# Nanobody design against an Arcobacteraceae DUF5659 protein

The site on this DUF5659 domain-containing protein posed a mixed chemical problem. Its β-strands presented hydrophobic side chains and open backbone hydrogen-bonding groups among charges of both signs, with a partly polar helix alongside. All structures and binding effects described here came from prediction rather than measurement.

Target sequence: MNNKTTHLINILTQLLDGKKLSSIDIRASNSNQYFCTIKNNGIELIEVIKPNLTNRGYHLERRLNLSDDNLKKAKQYLDKLKGIV

Starting nanobody, numbered sequentially along the chain: QVQLQESGGGLVQAGGSLRLSCTASGRTSGILAMGWFRQAPGKEREFVATVSWSTGFTDYADSVKGRFTISRDNAKNTVYLQMNSLKPEDTAVYYCAAVRRLSPDSYDEKMYWGQGTQVTVSS

In silico complex, binder last:
Amino acid sequence: MNNKTTHLINILTQLLDGKKLSSIDIRASNSNQYFCTIKNNGIELIEVIKPNLTNRGYHLERRLNLSDDNLKKAKQYLDKLKGIV
Amino acid sequence: QVQLQESGGGLVQAGGSLRLSCTASGRTSGILAMGWFRQAPGKEREFVATVSWSTGFTDYADSVKGRFTISRDNAKNTVYLQMNSLKPEDTAVYYCAAVRRLSPDSYDEKMYWGQGTQVTVSS
């Protein structure tokens, strides 16, 4: 399992657990790529602008759209990444 | 490459209402979210409201919940802020913000700001 797949599993698991994530929460280069990959697999993310708490900068906060169809897609993609058919 | 133009600011009595508009122009493809921030004299710029561009989901600062409503019109690349039950504490310059993905082949995101519009609420 490569590094990108490990990050995707971790991120998607947290999103399915109802967590809100941003690029500053992910310890990987080019961390926006994982959110883009998730969206490119047909999974809808709610993305909103939030201020940074420690710096006066700003970021996008992301969470899963909680519709039943979107949750199914997210769980199916997570199973695919883990090798569960 | 994105220009944001606010309008609708002005002077209003406490308890009154204003509606702000912000239109994005230029290279507007790839907008992910828009929002409103405000800055009162001598204070730091603070978050007011945001809307997710694709989903329409909204969020607000606690200080404005129930009084302010953000909305969007994707076809016009425009967001609105309906401000009701205005208080003197809402007096500030209101700034529109947008976050845009720079291209389909890039993961880079950039934040753009408007010039601001003054809202003054007299007691």
């Amino acid at each position: 399992m490569n590094n990108k797949t490990t990050h995707l599993i971790n991120i998607l698991t947290q999103l399915l657990d109802g967590k809100k994530l941003s690029s500053i929460d992910i310890r990987a280069s080019n961390s926006n790529q994982y959110f883009c990959t998730i969206k490119n697999n047909g999974i809808e993310l709610i993305e909103v602008i939030k201020p940074n708490l420690t710096n006066r900068g700003y970021h996008l906060e992301r969470r899963l759209n909680l519709s039943d169809d979107n949750l199914k897609k997210a769980k199916q993609y997570l199973d695919k990444l883990k090798g569960i058919v | 490459q994105v220009q944001l133009q606010e309008s609708g600011g002005g002077l209003v009595q406490a308890g009154g209402s204003l509606r702000l508009s912000c239109t994005a122009s230029g290279r507007t493809s790839g907008i992910l979210a828009m929002g409103w921030f405000r800055q009162a004299p001598g204070k730091e710029r603070e978050f007011v409201a945001t809307v997710s561009w694709s989903t329409g989901f909204t969020d607000y600062a606690d200080s404005v919940k129930g009084r302010f409503t953000i909305s969007r019109d994707n076809a016009k690349n425009t967001v609105y802020l309906q401000m009701n039950s205005l208080k003197p504490e809402d007096t500030a310059v209101y700034y529109c913000a947008a976050v845009r993905r720079l291209s389909p082949d890039s993961y880079d995101e950039k934040m753009y700001w408007g010039q601001g519009t003054q809202v003054t609420v007299s007691s």

The starting nanobody's CDR1, CDR2 and framework met the target strand running from Ile46 to Pro51, while CDR3 also reached the target helix at Asn32. Each step was compared with the parent, the best design up to that point.

## Step 1: A98S and E109D

The A98S/E109D variant behaved as a compromised binder in the prediction. In CDR3, Ser98 only grazed target Ile49, as alanine had. Asp109 kept glutamate's salt bridge to target Arg62 but lost its hydrogen bond and packing with target Asn32, plausibly for lack of reach. Binder Arg101 also left target Cys36 and approached the like-charged Lys39.

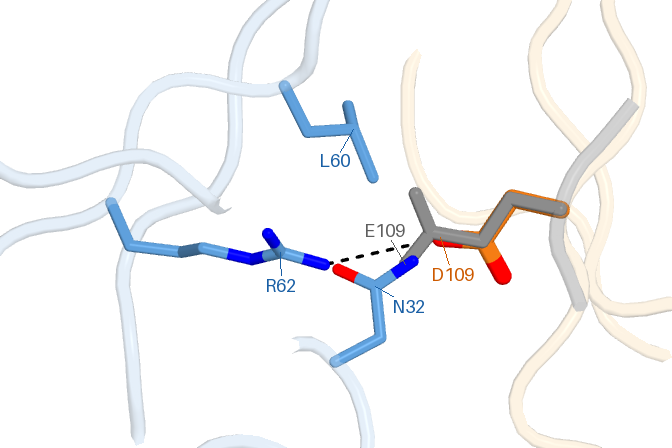
E109D beside target Asn32, Leu60 and Arg62, with the old side chain gray, the new one orange and target residues blue. Dashes in these pictures mark polar contacts in a single prediction; the text follows the consensus of the predictions, so the two can differ.

## Step 2: T55I

With T55I, predicted affinity was similar to the parent's. This CDR2 side chain stayed against target Ile46 and exchanged Glu44 for Asn65. Binder Ser52 lost its hydrogen bond to the target backbone, perhaps offsetting any hydrophobic gain.

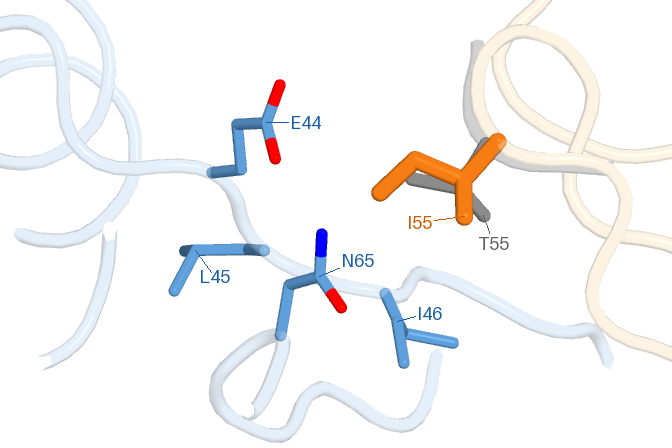
T55I with target Glu44, Ile46 and Asn65.

## Step 3: A33S

Modelled engagement of the target intensified with A33S. Like alanine, the CDR1 serine lay against target Val48 and Ile49, but it added a hydrogen bond to the Ile49 backbone. A small hydroxyl apparently satisfied the strand without crowding it. This variant became the parent.

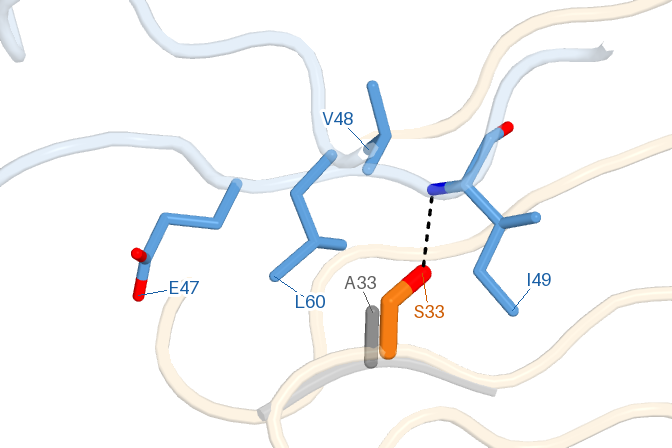
A33S with target Val48 and Ile49.

## Step 4: T55V and F57L

The CDR2 pair T55V and F57L was predicted to harm binding. Val55 kept target Ile46 but lost Glu44, while Leu57 touched target Ile46 and Arg63, as phenylalanine had. Binder Ser52 lost its bond to the target Glu47 backbone. Either replacement could have loosened the loop.

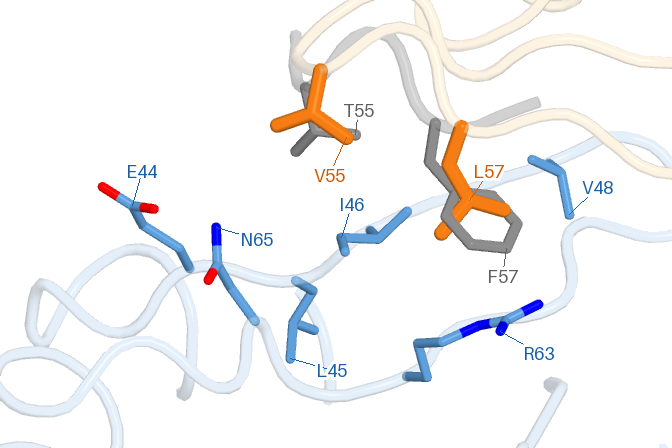
T55V and F57L with target Glu44, Ile46 and Arg63.

## Step 5: S33W and Y107L

With S33W and Y107L, computed recognition deteriorated sharply. No reliable bound arrangement emerged, so new contacts could not be assigned. Tryptophan may have been too large for serine's place against the target strand, but CDR3 Tyr107, which had covered target Asn32, Gln33 and Cys36, was removed at the same time.

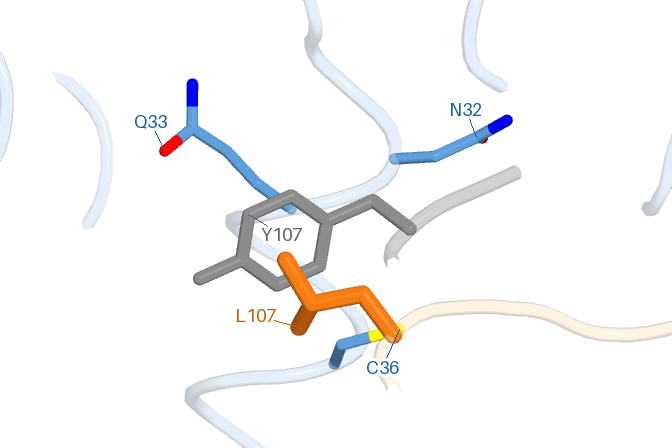
Y107L with target Asn32, Gln33 and Cys36.

## Step 6: S52D and V99I

Under S52D and V99I, the modelled interface became stronger. In CDR2, Asp52 kept the hydrogen bond to the target Glu47 backbone and added packing on Ile46 and Glu47, despite the like charge. In CDR3, Ile99 met target Ile49 and Leu60, as valine had, possibly filling the space better. Their contributions were not separated, and both were carried forward.

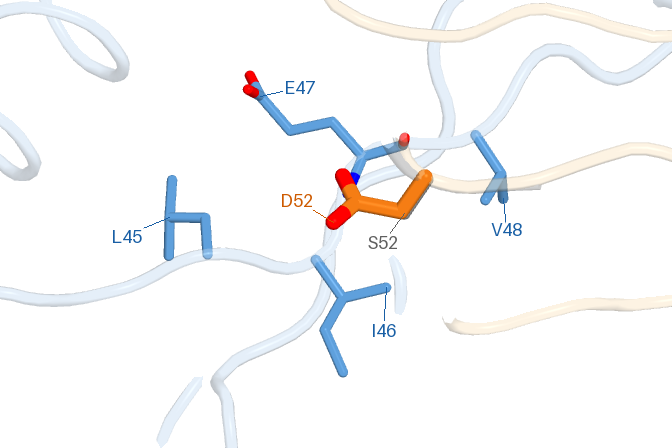
S52D with target Ile46 and Glu47.

## Step 7: S33A and F57W

The S33A/F57W variant was predicted to be a poorer binder. Ala33 kept its packing but gave up the hydrogen bond to target Ile49, while Trp57 added target Val48 to Ile46 and Arg63. Given step 3, the missing hydroxyl was the likelier cause.

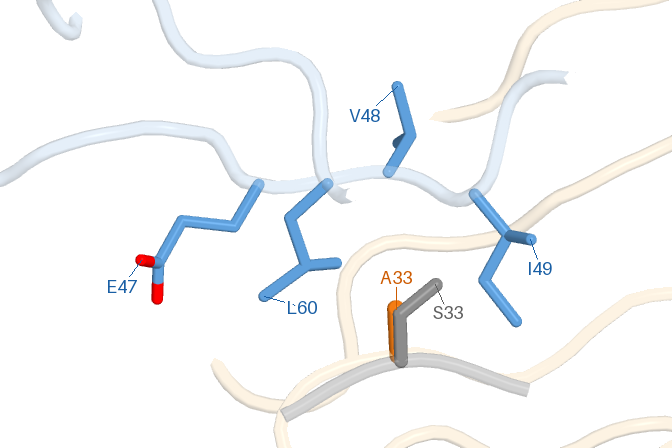
S33A with target Val48 and Ile49.

## Step 8: T55R and D59S

With T55R and D59S, predicted affinity was far lower. Arg55 replaced threonine's faint contacts with a salt bridge to target Glu44. Also in CDR2, Ser59 offered target Lys50 only a hydrogen bond where aspartate had made a salt bridge, and framework Phe47 lost contact with that lysine. The new charge pair seemingly could not replace the old, although arginine itself may have been costly.

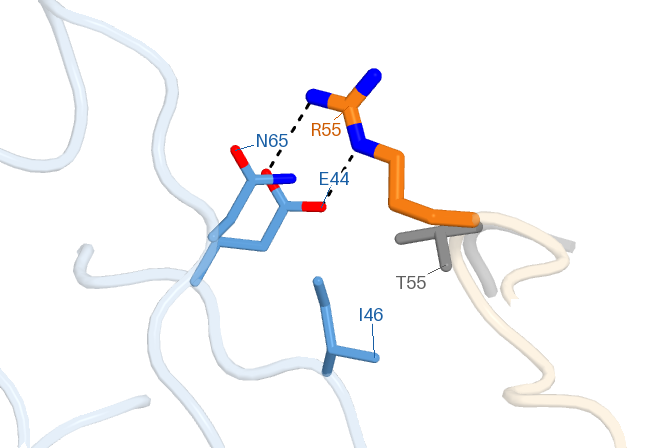
T55R with target Glu44, Ile46 and Asn65.

## Step 9: T55I and Y107A

Computed engagement increased with T55I and Y107A. Ile55 settled against target Ile46 and Asn65, which threonine had only brushed. Ala107 kept target Asn32 and Gln33 but lost Asn30, Cys36 and a backbone hydrogen bond to Asn32. Binder Asp52 no longer sat close to the charge of target Glu47. T55I alone had been neutral in an earlier parent, so the source of the gain was uncertain. Both replacements were retained.

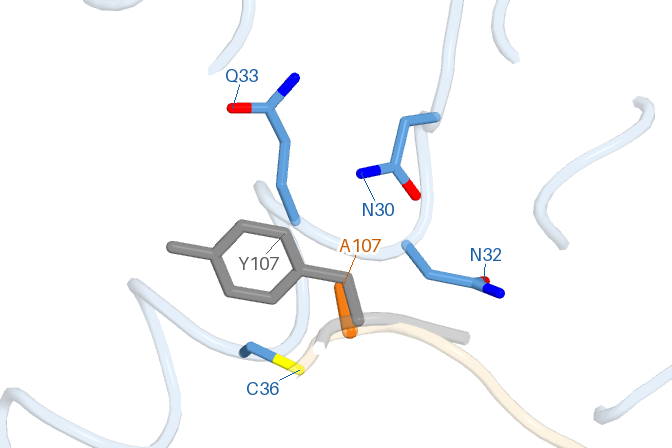
Y107A with target Asn30, Asn32, Gln33 and Cys36.

## Step 10: F57W

F57W alone was inconsequential for predicted binding. The larger ring extended from target Ile46 to Val48 and Arg63 without evident benefit. This tolerance supported attributing the loss in step 7 to S33A. The parent kept phenylalanine.

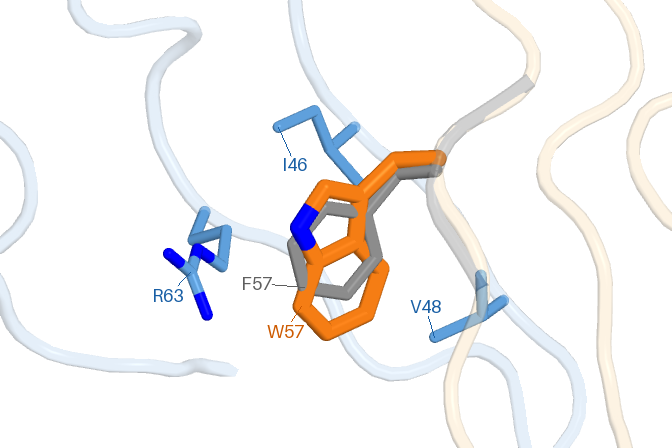
F57W with target Ile46, Val48 and Arg63.

## Step 11: S54K and A107Y

With S54K and A107Y, modelled recognition continued essentially unaltered. In CDR2, Lys54 just reached target Glu44, where serine had made no lasting contact. Tyr107 recovered target Asn30, Cys36 and the backbone bond to Asn32. Unless the two effects cancelled, broader coverage of the helix added little.

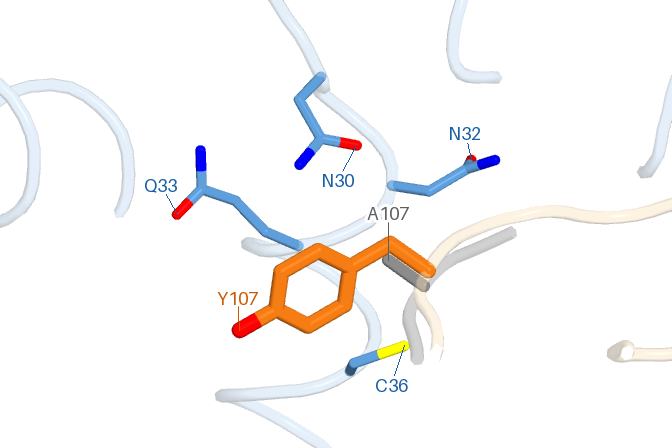
A107Y with target Asn30, Asn32, Gln33 and Cys36.

## Step 12: E109V

Under E109V, the predicted interface became weaker. Valine only skimmed target Asn32 and Leu60, forfeiting the hydrogen bond to Asn32 and the salt bridge to Arg62. Binder Asp52 also lost its bond to the target backbone. Together with step 1, this suggested that position 109 needed both charge and length.

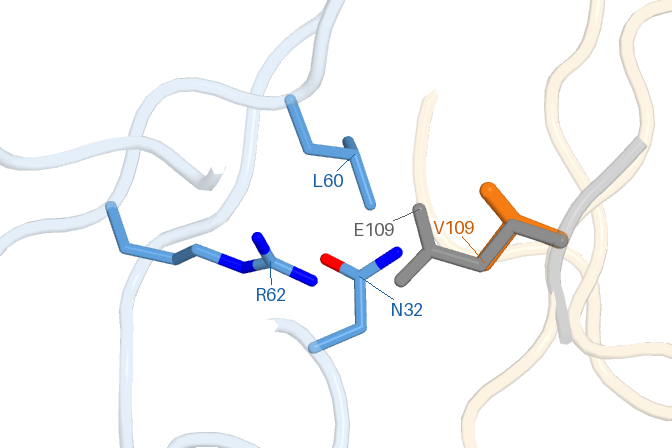
E109V with target Asn32, Leu60 and Arg62.

## Step 13: F57R and I99L

The F57R/I99L variant behaved as a severely compromised binder in the model. Arg57 still met target Ile46, and Leu99 still met target Ile49 and Leu60. Binder Phe47 lost target Lys50, but the contacts hardly explained so large a drop. A positive charge near target Arg63, or altered branching at position 99, may have contributed.

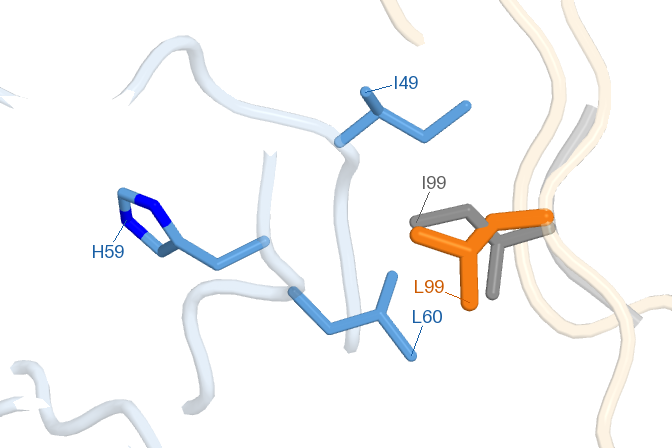
I99L with target Ile49 and Leu60.

## Step 14: A97G and I99F

With A97G and I99F, predicted affinity was lower. In CDR3, Gly97 remained marginal to target Ile49, while Phe99 added target Tyr58 and His59. However, binder Ser33 lost target Val48, and its backbone hydrogen bond moved from Ile49 to Glu47. The ring may have displaced its neighbor, though glycine could also have loosened the loop.

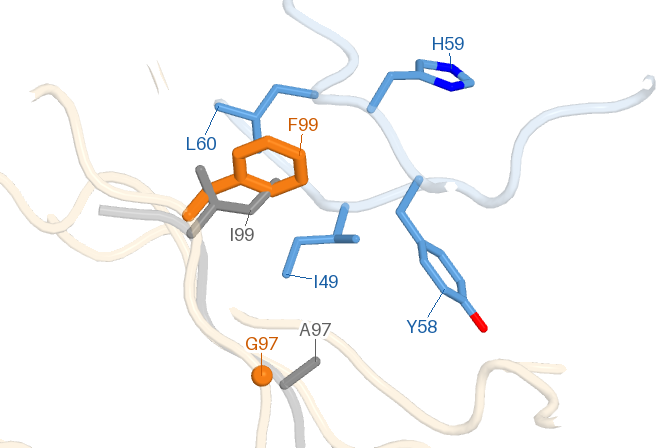
A97G and I99F with target Ile49, Tyr58, His59 and Leu60.

## Step 15: S54R and I55T

Modelled engagement persisted about unchanged with S54R and I55T. Arg54 gained a salt bridge to target Glu44, whereas Thr55 lost target Asn65 and kept little contact with Ile46. Binder Met111 also left target Ile49. The charge pair and the lost packing may have balanced.

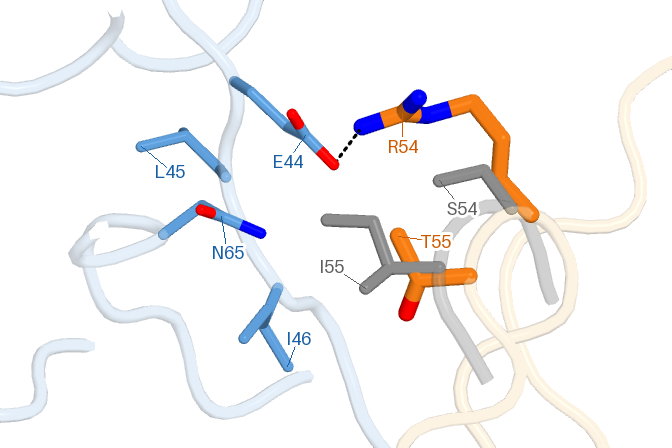
S54R and I55T with target Glu44, Ile46 and Asn65.

## Step 16: F57L

F57L was predicted to be very harmful to binding. Leucine still touched target Ile46, but binder Ile55 lost target Asn65, and binder Glu109 approached the like-charged target Glu47. These modest shifts only partly explained the result. Since tryptophan had been tolerated and every variant with leucine or arginine had lost ground, position 57 appeared to need an aromatic ring.

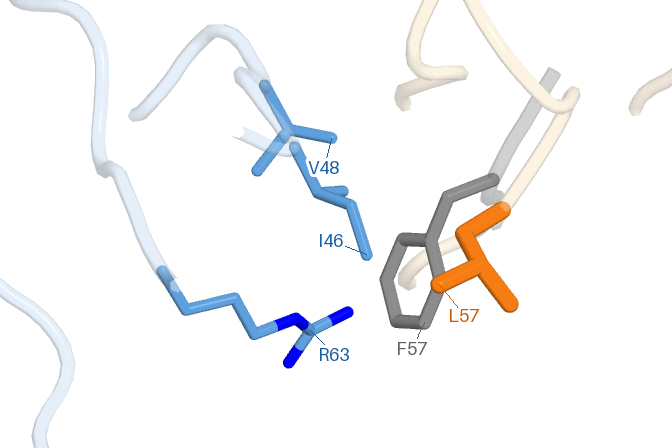
F57L with target Ile46, Val48 and Arg63.

## The final design and what the target favored

The best design came from step 9 and carried A33S, S52D, T55I, V99I and Y107A. It was predicted to bind far better than the starting nanobody, with a confidently modelled interface.

Final sequence: QVQLQESGGGLVQAGGSLRLSCTASGRTSGILSMGWFRQAPGKEREFVATVDWSIGFTDYADSVKGRFTISRDNAKNTVYLQMNSLKPEDTAVYYCAAIRRLSPDSADEKMYWGQGTQVTVSS

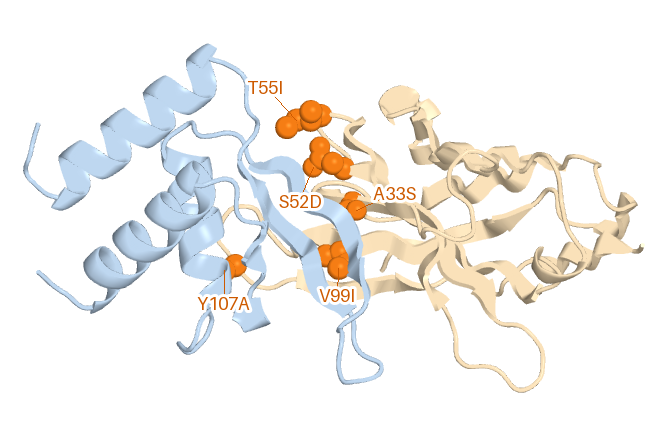
The final complex, with the target pale blue, the binder pale orange and side chains that differ from the start as orange spheres.

The predictions favored small polar side chains along the target strand: binder Ser33 and Thr50 bonded to the Ile49 backbone, and Asp52 to that of Glu47. Around them, they favored an aromatic at binder position 57 against target Ile46 and a β-branched residue at 99 against target Ile49 and Leu60. Binder Phe37, Phe47, Met111 and Trp113, never varied, covered target Ile49, Pro51 and Tyr58. Two acids completed the interface, with binder Asp59 paired to target Lys50 and Glu109 spanning target Asn32 and Arg62.

Binder positions 54, 55 and 107 were more permissive, although salt bridges to target Glu44 brought no net predicted gain. The predictions argued against a non-aromatic residue at 57 and against losing the hydroxyl at 33 or the acid at 109. On evidence from paired replacements only, they also disfavored bulky rings at 33 or 99, leucine at 99, shortening Glu109 and neutralizing Asp59.